# Fitting a minibinder to a bacterial ester cyclase

This site on a bacterial ester cyclase mixes nonpolar side chains with glycine-rich loops and polar groups. A binder has to cover greasy surface while replacing the hydrogen bonds to water that any buried polar atom gives up. Every structure and binding effect described here comes from prediction, and none has been measured.

Target sequence: MAVIRRWCDEGWTKGHVDVADEIIHPNFKVHGAGGQVVEPGIEGLKQLIQTWRTGFPDAVQRVDDIFAVGDKVCVRLTWEGTHLGEFLGVPPSGKKVSVGTIGIDRVVDGKVVEGWGELDMYGLFMTIGGIKSTTESGG

Starting binder, 68 residues: MLYILLQVFGYLSFTRPAREGIRIMRTFKGSDKELVDRLYEFMKKNPESPLDQLLLNVVEYFRRKMNQ

Predicted complex (target, then binder):
Amino acid sequence: MAVIRRWCDEGWTKGHVDVADEIIHPNFKVHGAGGQVVEPGIEGLKQLIQTWRTGFPDAVQRVDDIFAVGDKVCVRLTWEGTHLGEFLGVPPSGKKVSVGTIGIDRVVDGKVVEGWGELDMYGLFMTIGGIKSTTESGG
Amino acid sequence: MLYILLQVFGYLSFTRPAREGIRIMRTFKGSDKELVDRLYEFMKKNPESPLDQLLLNVVEYFRRKMNQ
């Protein structure tokens, strides 16, 4: 459990992405939305965090609940931030976002080797204006 | 780049364009720039749901970043 709390706090909330060199296995696998399995690499994870923090420089990952069974840690968290920079092509909107998620991480010998989880990307983009609605005009 | 693209497309994989984009990313052999250009041309051909537009916008973002 300590490794996962450290990852959320130091990596994501504080932006100290080099902590990934200590706690993320180089062949770390992520089971994401749509059943996709990706091996992002240490540098891929650092780029991900930097991308998010560029768009949301005040972002935090708040751990709402955490427990372990065997080599797996289940974490329920809330990601929060203000859209103050460009994010994946969307110019800053100033909107505040809050997204909850539940994930599972497998930890072996103090390193995260595998993870499962996803985030509501559609809700996020609707909030910050990255998706145009076809019904927004009515008079 | 590839990790972010697969996450976004995977989230929308209940749509045909997202599934095809995933197939392209998984089978493509070439540079990241060539992959992004390939995805861009594919996504530009797809019709016009807000979800398709989201996918196109993310691809355009990375295409722009790779030309800087």

The starting design cannot be placed reliably on the target, so its residues have no assignable contacts. Every substitution is in the binder and is made on the best design so far.

## Trial 1: M1T+P50W+R64K

The first trial changes N-terminal Met1, along with Pro50 and Arg64 in helix 4. It ranks worse than the start. Placement stays uncertain, so contacts offer no explanation.

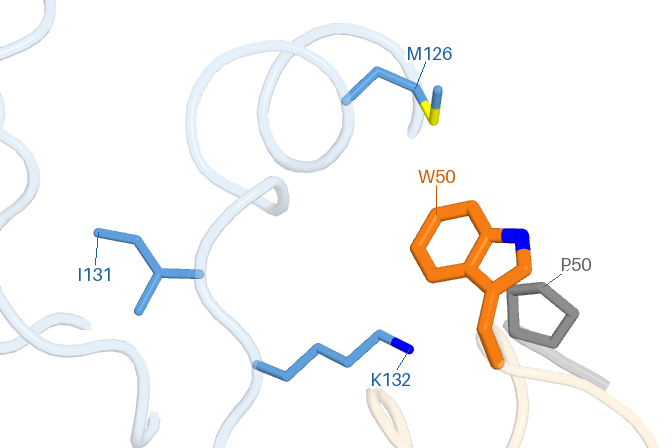
P50W with target Met126, Ile131 and Lys132, showing the old side chain in gray, the new one in orange and target residues in blue. Each close-up shows one of several predicted models, with close polar atoms joined by dashes; only those that persist from model to model count as bonds in the text.

## Trial 2: P50N

Pro50 alone becomes a small polar amide. The predicted effect is neutral, and the start is retained. Asn50 lies against target Ile131 and Lys132 and hydrogen-bonds to the latter's backbone, apparently without net benefit.

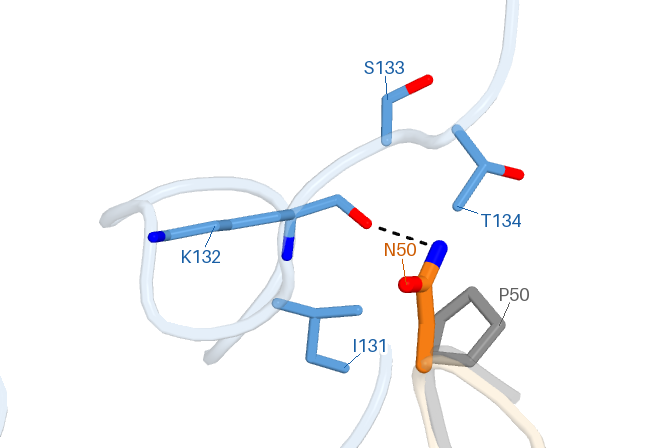
P50N beside target Ile131 and Lys132.

## Trial 3: I22L+N57H+V58R

Ile22 in helix 2 becomes its isomer, while helix 4 receives histidine and arginine. The set is expected to hurt. No dependable pose emerges; a charge in place of nonpolar Val58 is one possible cost.

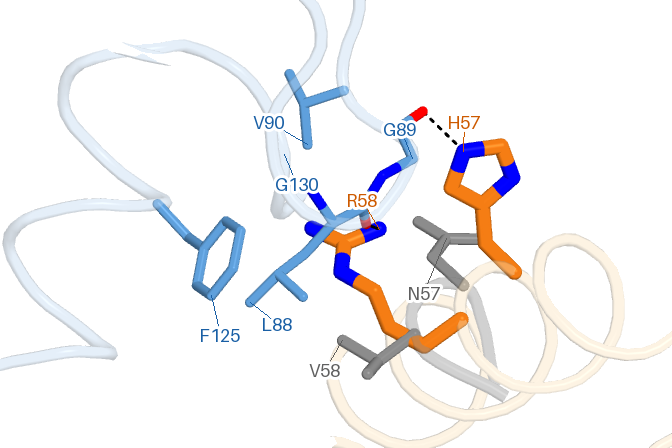
V58R and N57H near target Leu88, Val90 and Phe125.

## Trial 4: V58L

Val58 in helix 4 grows by one carbon. The ranking is essentially unchanged, and valine stays. With placement still unresolved, no contacts can be assigned to the leucine.

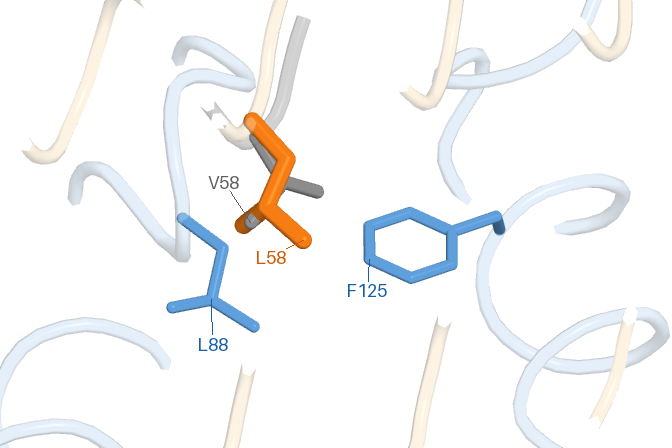
V58L with target Leu88 and Phe125.

## Trial 5: I4Q+G10A+L54M+V58A

In helix 1, Ile4 turns polar and Gly10 gains a methyl group; in helix 4, Leu54 becomes methionine and Val58 shrinks. The predicted effect is negative. Lost hydrophobic bulk may contribute, but there is no trustworthy pose to support this.

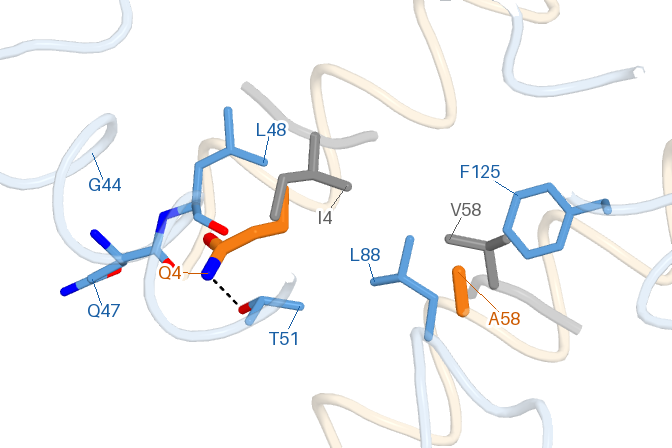
I4Q and V58A with target Leu48, Thr51, Leu88 and Phe125.

## Trial 6: Y11F

Tyr11 in helix 1 loses its hydroxyl. This is predicted to be harmless but brings no gain and is set aside. Phe11 touches target Ala33, Met121 and Tyr122, and the hydroxyl seems dispensable in this background.

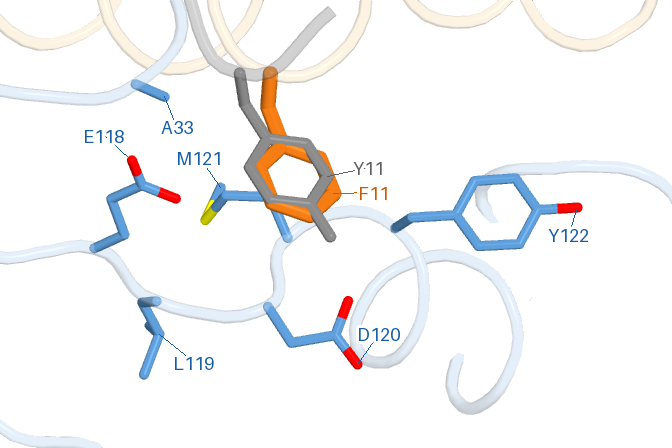
Y11F among target Ala33, Met121 and Tyr122.

## Trial 7: N57M

Polar Asn57 in helix 4 becomes a flexible, nonpolar methionine. The variant ranks about level with the start and is not kept. Met57 reaches target Gly89 and Val90, a loop contact that appears to add little.

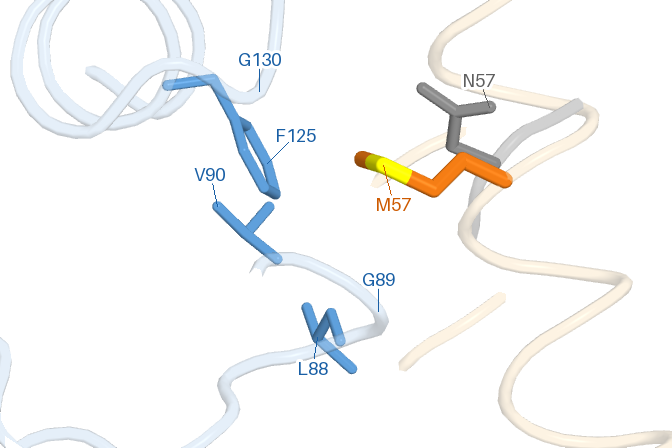
N57M beside target Gly89 and Val90.

## Trial 8: I4L+L51V+L54F

Three hydrophobic side chains change shape: Ile4 in helix 1, and Leu51 and Leu54 in helix 4. The predicted effect is negligible, leaving the start as the best design so far.

Leu4 meets target Thr51 and Leu88, Val51 meets target Tyr122 and Ile131, and Phe54 rests against target Phe125, Gly130 and Ile131. These plausible pairings do not explain the lack of gain.

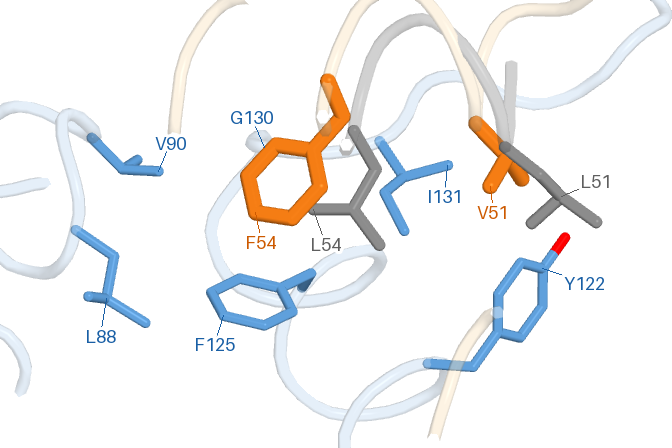
L54F and L51V with target Tyr122, Phe125 and Ile131.

## Trial 9: L6K+S13V+I22R+R64K

Positive charges replace Leu6 in helix 1 and Ile22 in helix 2, alongside changes at loop residue Ser13 and at Arg64. The combination is predicted to be harmful. Its position on the target is uncertain, and so is the cause.

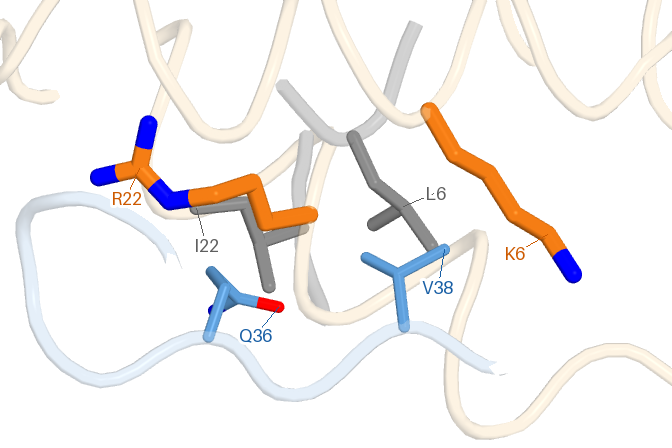
L6K and I22R near target Gln36 and Val38.

## Trial 10: M1N+I4L+L6R+I22N

Nonpolar Met1, Leu6 and Ile22 become polar or charged, and Ile4 again becomes leucine. The modelled interface improves, and all four substitutions carry forward.

Asn1 hydrogen-bonds to the backbone of target Pro40, and Asn22 to target Gln36 and the Gly34 backbone. Arg6 lies along target Gln36 and Val38, while Leu4 nestles among target Leu48, Thr51 and Leu88. Directional bonds beside a hydrophobic anchor may help fix one orientation, though no substitution can be credited alone.

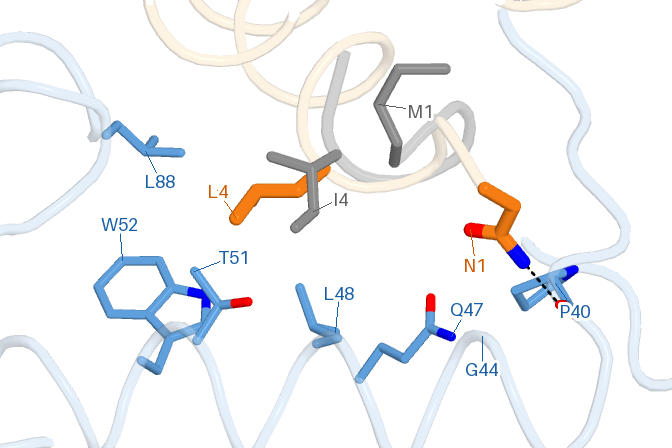
I4L and M1N with target Pro40, Leu48, Thr51 and Leu88.

## Trial 11: R6H+G10S+P50Q+Y61V

In helix 1, Arg6 contacts target Gln36 and Val38, and Gly10 grazes target Ala33, Gly34 and Gln36. In helix 4, Pro50 touches target Lys132, and Tyr61 covers target Glu86, Leu88 and Gly89. Replacing all four ranks worse. Reliable placement is lost, perhaps because the shorter residues at 6 and 61 cannot reach their partners.

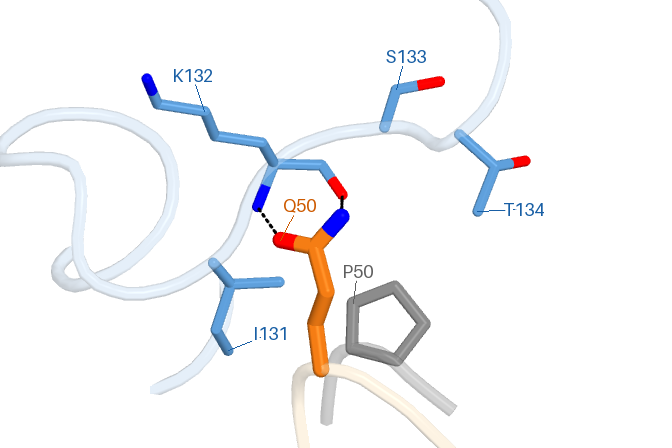
P50Q beside target Ile131 and Lys132.

## Trial 12: N1M+N22I+P50D

Asn1, bonded to target Pro40, and Asn22, bonded to target Gly34 and Gln36, revert to their starting identities, while Pro50 beside target Lys132 turns acidic. The predicted effect is negative, and the pose becomes uncertain. Neither restored side chain can replace the amide hydrogen bonds, although Asp50 may also contribute.

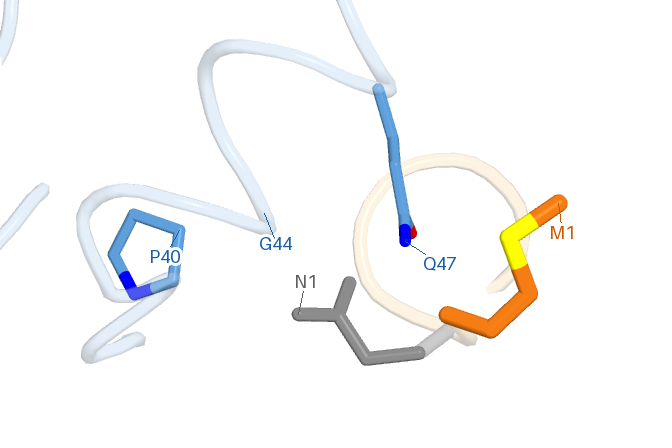
N1M near target Pro40, Gly44 and Gln47.

## Trial 13: Q53E

Gln53 in helix 4, which has no persistent target contact, gains a negative charge. This is expected neither to help nor to hurt, and glutamine remains. Glu53 also finds no lasting partner, which probably explains the indifference.

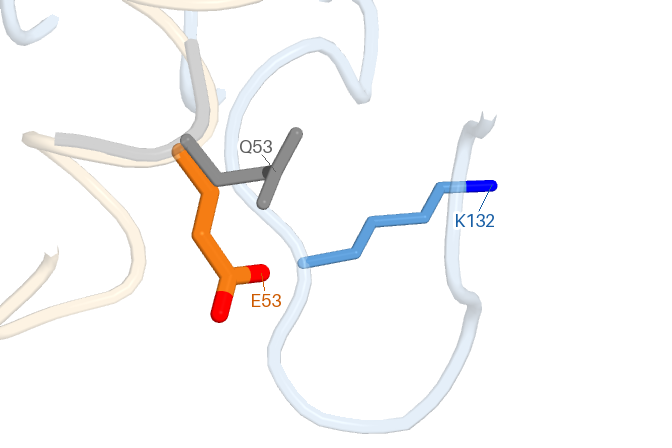
Q53E with target Lys132.

## Trial 14: P47A+L51V+L54F

Loop residue Pro47 has no consistent target partner, Leu51 brushes target Tyr122 and Ile131, and Leu54 contacts target Phe125, Gly130 and Ile131. The triple substitution ranks better and becomes the best design so far.

Ala47 stays unengaged, Val51 sits more firmly against its two neighbours, and Phe54 presents an aromatic ring to the patch that leucine occupied. Elsewhere, Arg6 gains a hydrogen bond to target Gln36, Arg26 gains one to the target Gly34 backbone, and Leu12 reaches target Ile131. Asn1, Val58 and Tyr61 release target Pro40, Leu88 and Glu86, respectively.

L51V and L54F gave no gain in trial 8, so they may need the polar anchors from trial 10, or P47A may matter.

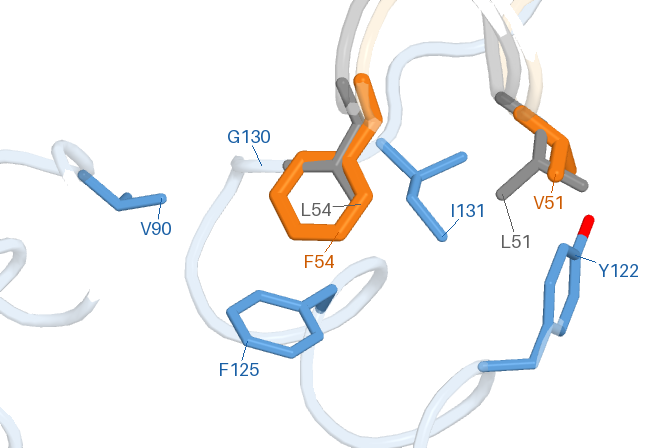
L54F and L51V against target Tyr122, Phe125, Gly130 and Ile131.

## Trial 15: Y3F+L4I+P50D

Tyr3 in helix 1 touches target Val38, Pro40 and Leu48; Leu4 touches target Leu48, Thr51 and Leu88; and Pro50 touches target Lys132 and Thr134. With all three replaced, the modelled interface deteriorates sharply.

Phe3 trades target Pro40 for Val30, Ile4 keeps the same partners, and Asp50 retains only target Lys132. Arg26 leaves target Gly35, while Asn1 regains its bond to target Pro40. These modest shifts do not readily explain so large a loss.

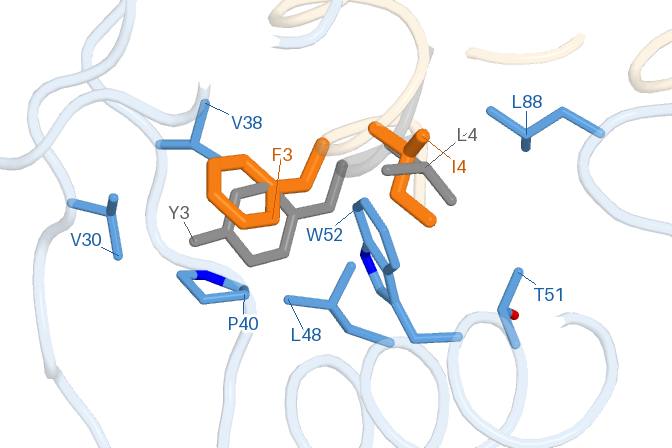
Y3F and L4I with target Val30, Val38, Pro40, Leu48 and Leu88.

## Trial 16: Y11S

Tyr11 spreads over target Ala33, Glu118, Leu119 and Met121 and hydrogen-bonds to the Gly117 backbone. Shrinking it to serine is predicted to be helpful, and the substitution is kept.

Ser11 bonds to the backbone of target Leu119 and still touches Met121, while binder Pro50 loses target Thr134. A short hydroxyl side chain may satisfy the backbone while letting helix 1 seat more comfortably.

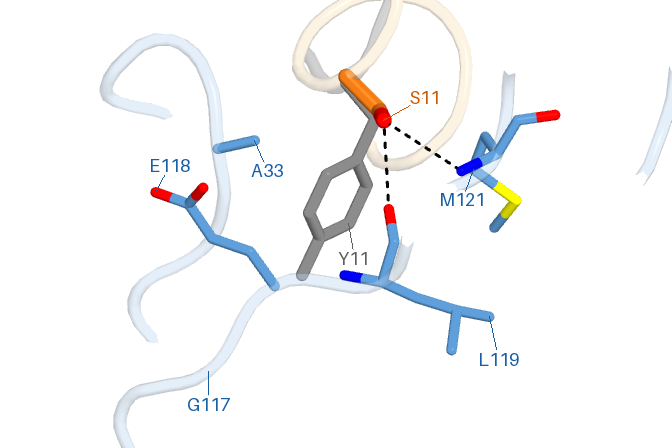
Y11S among target Gly117, Leu119 and Met121.

## Trial 17: S11W

Ser11, bonded to target Leu119 and touching Met121, becomes tryptophan. The predicted effect is strongly negative.

Trp11 contacts target Leu119, Met121 and Phe125 but lacks the backbone bond. Leu4 loses target Trp52 and Phe87, and Asn1 switches its hydrogen bond from target Gln47 to Pro40. Although Leu12 and Val58 gain target Phe125 and Leu88, respectively, the bulky ring probably displaces helix 1.

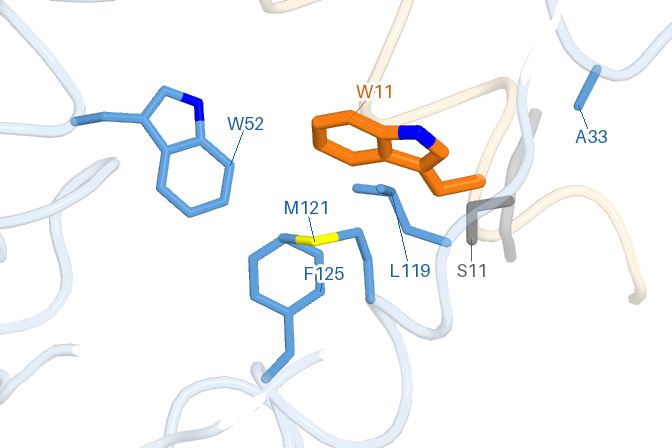
S11W with target Trp52, Leu119, Met121 and Phe125.

## Trial 18: L4I+M25R+Y61L

Leu4 sits among target Leu48, Thr51, Trp52, Phe87 and Leu88. Met25 in helix 2 skims target Gln36, and Tyr61 covers target Leu88 and Gly89. Changing all three ranks far worse and leaves no credible pose. Both trials containing L4I fare badly, suggesting that beta branching fits poorly here, but neither isolates it.

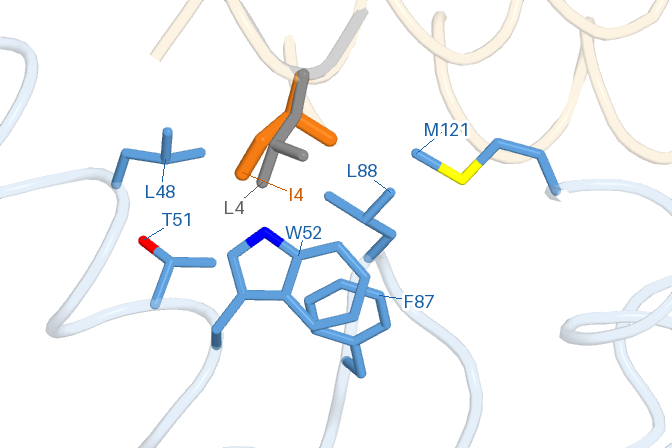
L4I, with the variant laid onto the earlier design's pose, near target Leu48, Trp52, Phe87 and Leu88.

## The resulting design

The overall best comes from trial 16 and carries M1N+I4L+L6R+Y11S+I22N+P47A+L51V+L54F. It ranks far better than the start, and its interface is predicted with confidence.

Final sequence: NLYLLRQVFGSLSFTRPAREGNRIMRTFKGSDKELVDRLYEFMKKNAESPVDQFLLNVVEYFRRKMNQ

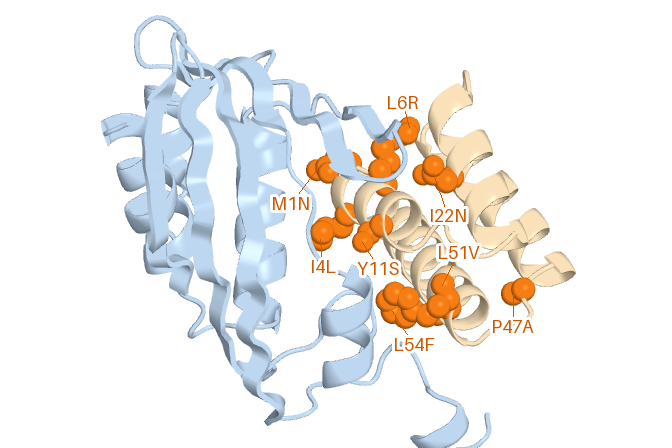
The whole final complex, with the target in pale blue, the binder in pale orange and side chains that differ from the start as orange spheres.

## What this target wants

The predictions favor two hydrophobic anchors. In helix 1, Tyr3 and Leu4 cover the target surface around Val38, Leu48, Trp52 and Leu88. In helix 4, compact Val51 and aromatic Phe54 meet target Tyr122, Phe125 and Ile131, supported by binder Tyr61 and Phe62 over target Leu88.

They also favor hydrogen-bonding side chains: Arg6, Asn22 and Arg26 facing target Gly34 to Gln36, and Asn1 facing target Gln47. The clearest single-position preference is for small, polar Ser11 against the target Leu119 backbone.

The predictions argue against tryptophan at binder position 11. Less certainly, since these changes came in groups, they disfavor isoleucine at 4, nonpolar residues at 1 and 22, aspartate at 50 and loss of the aromatic ring at 61.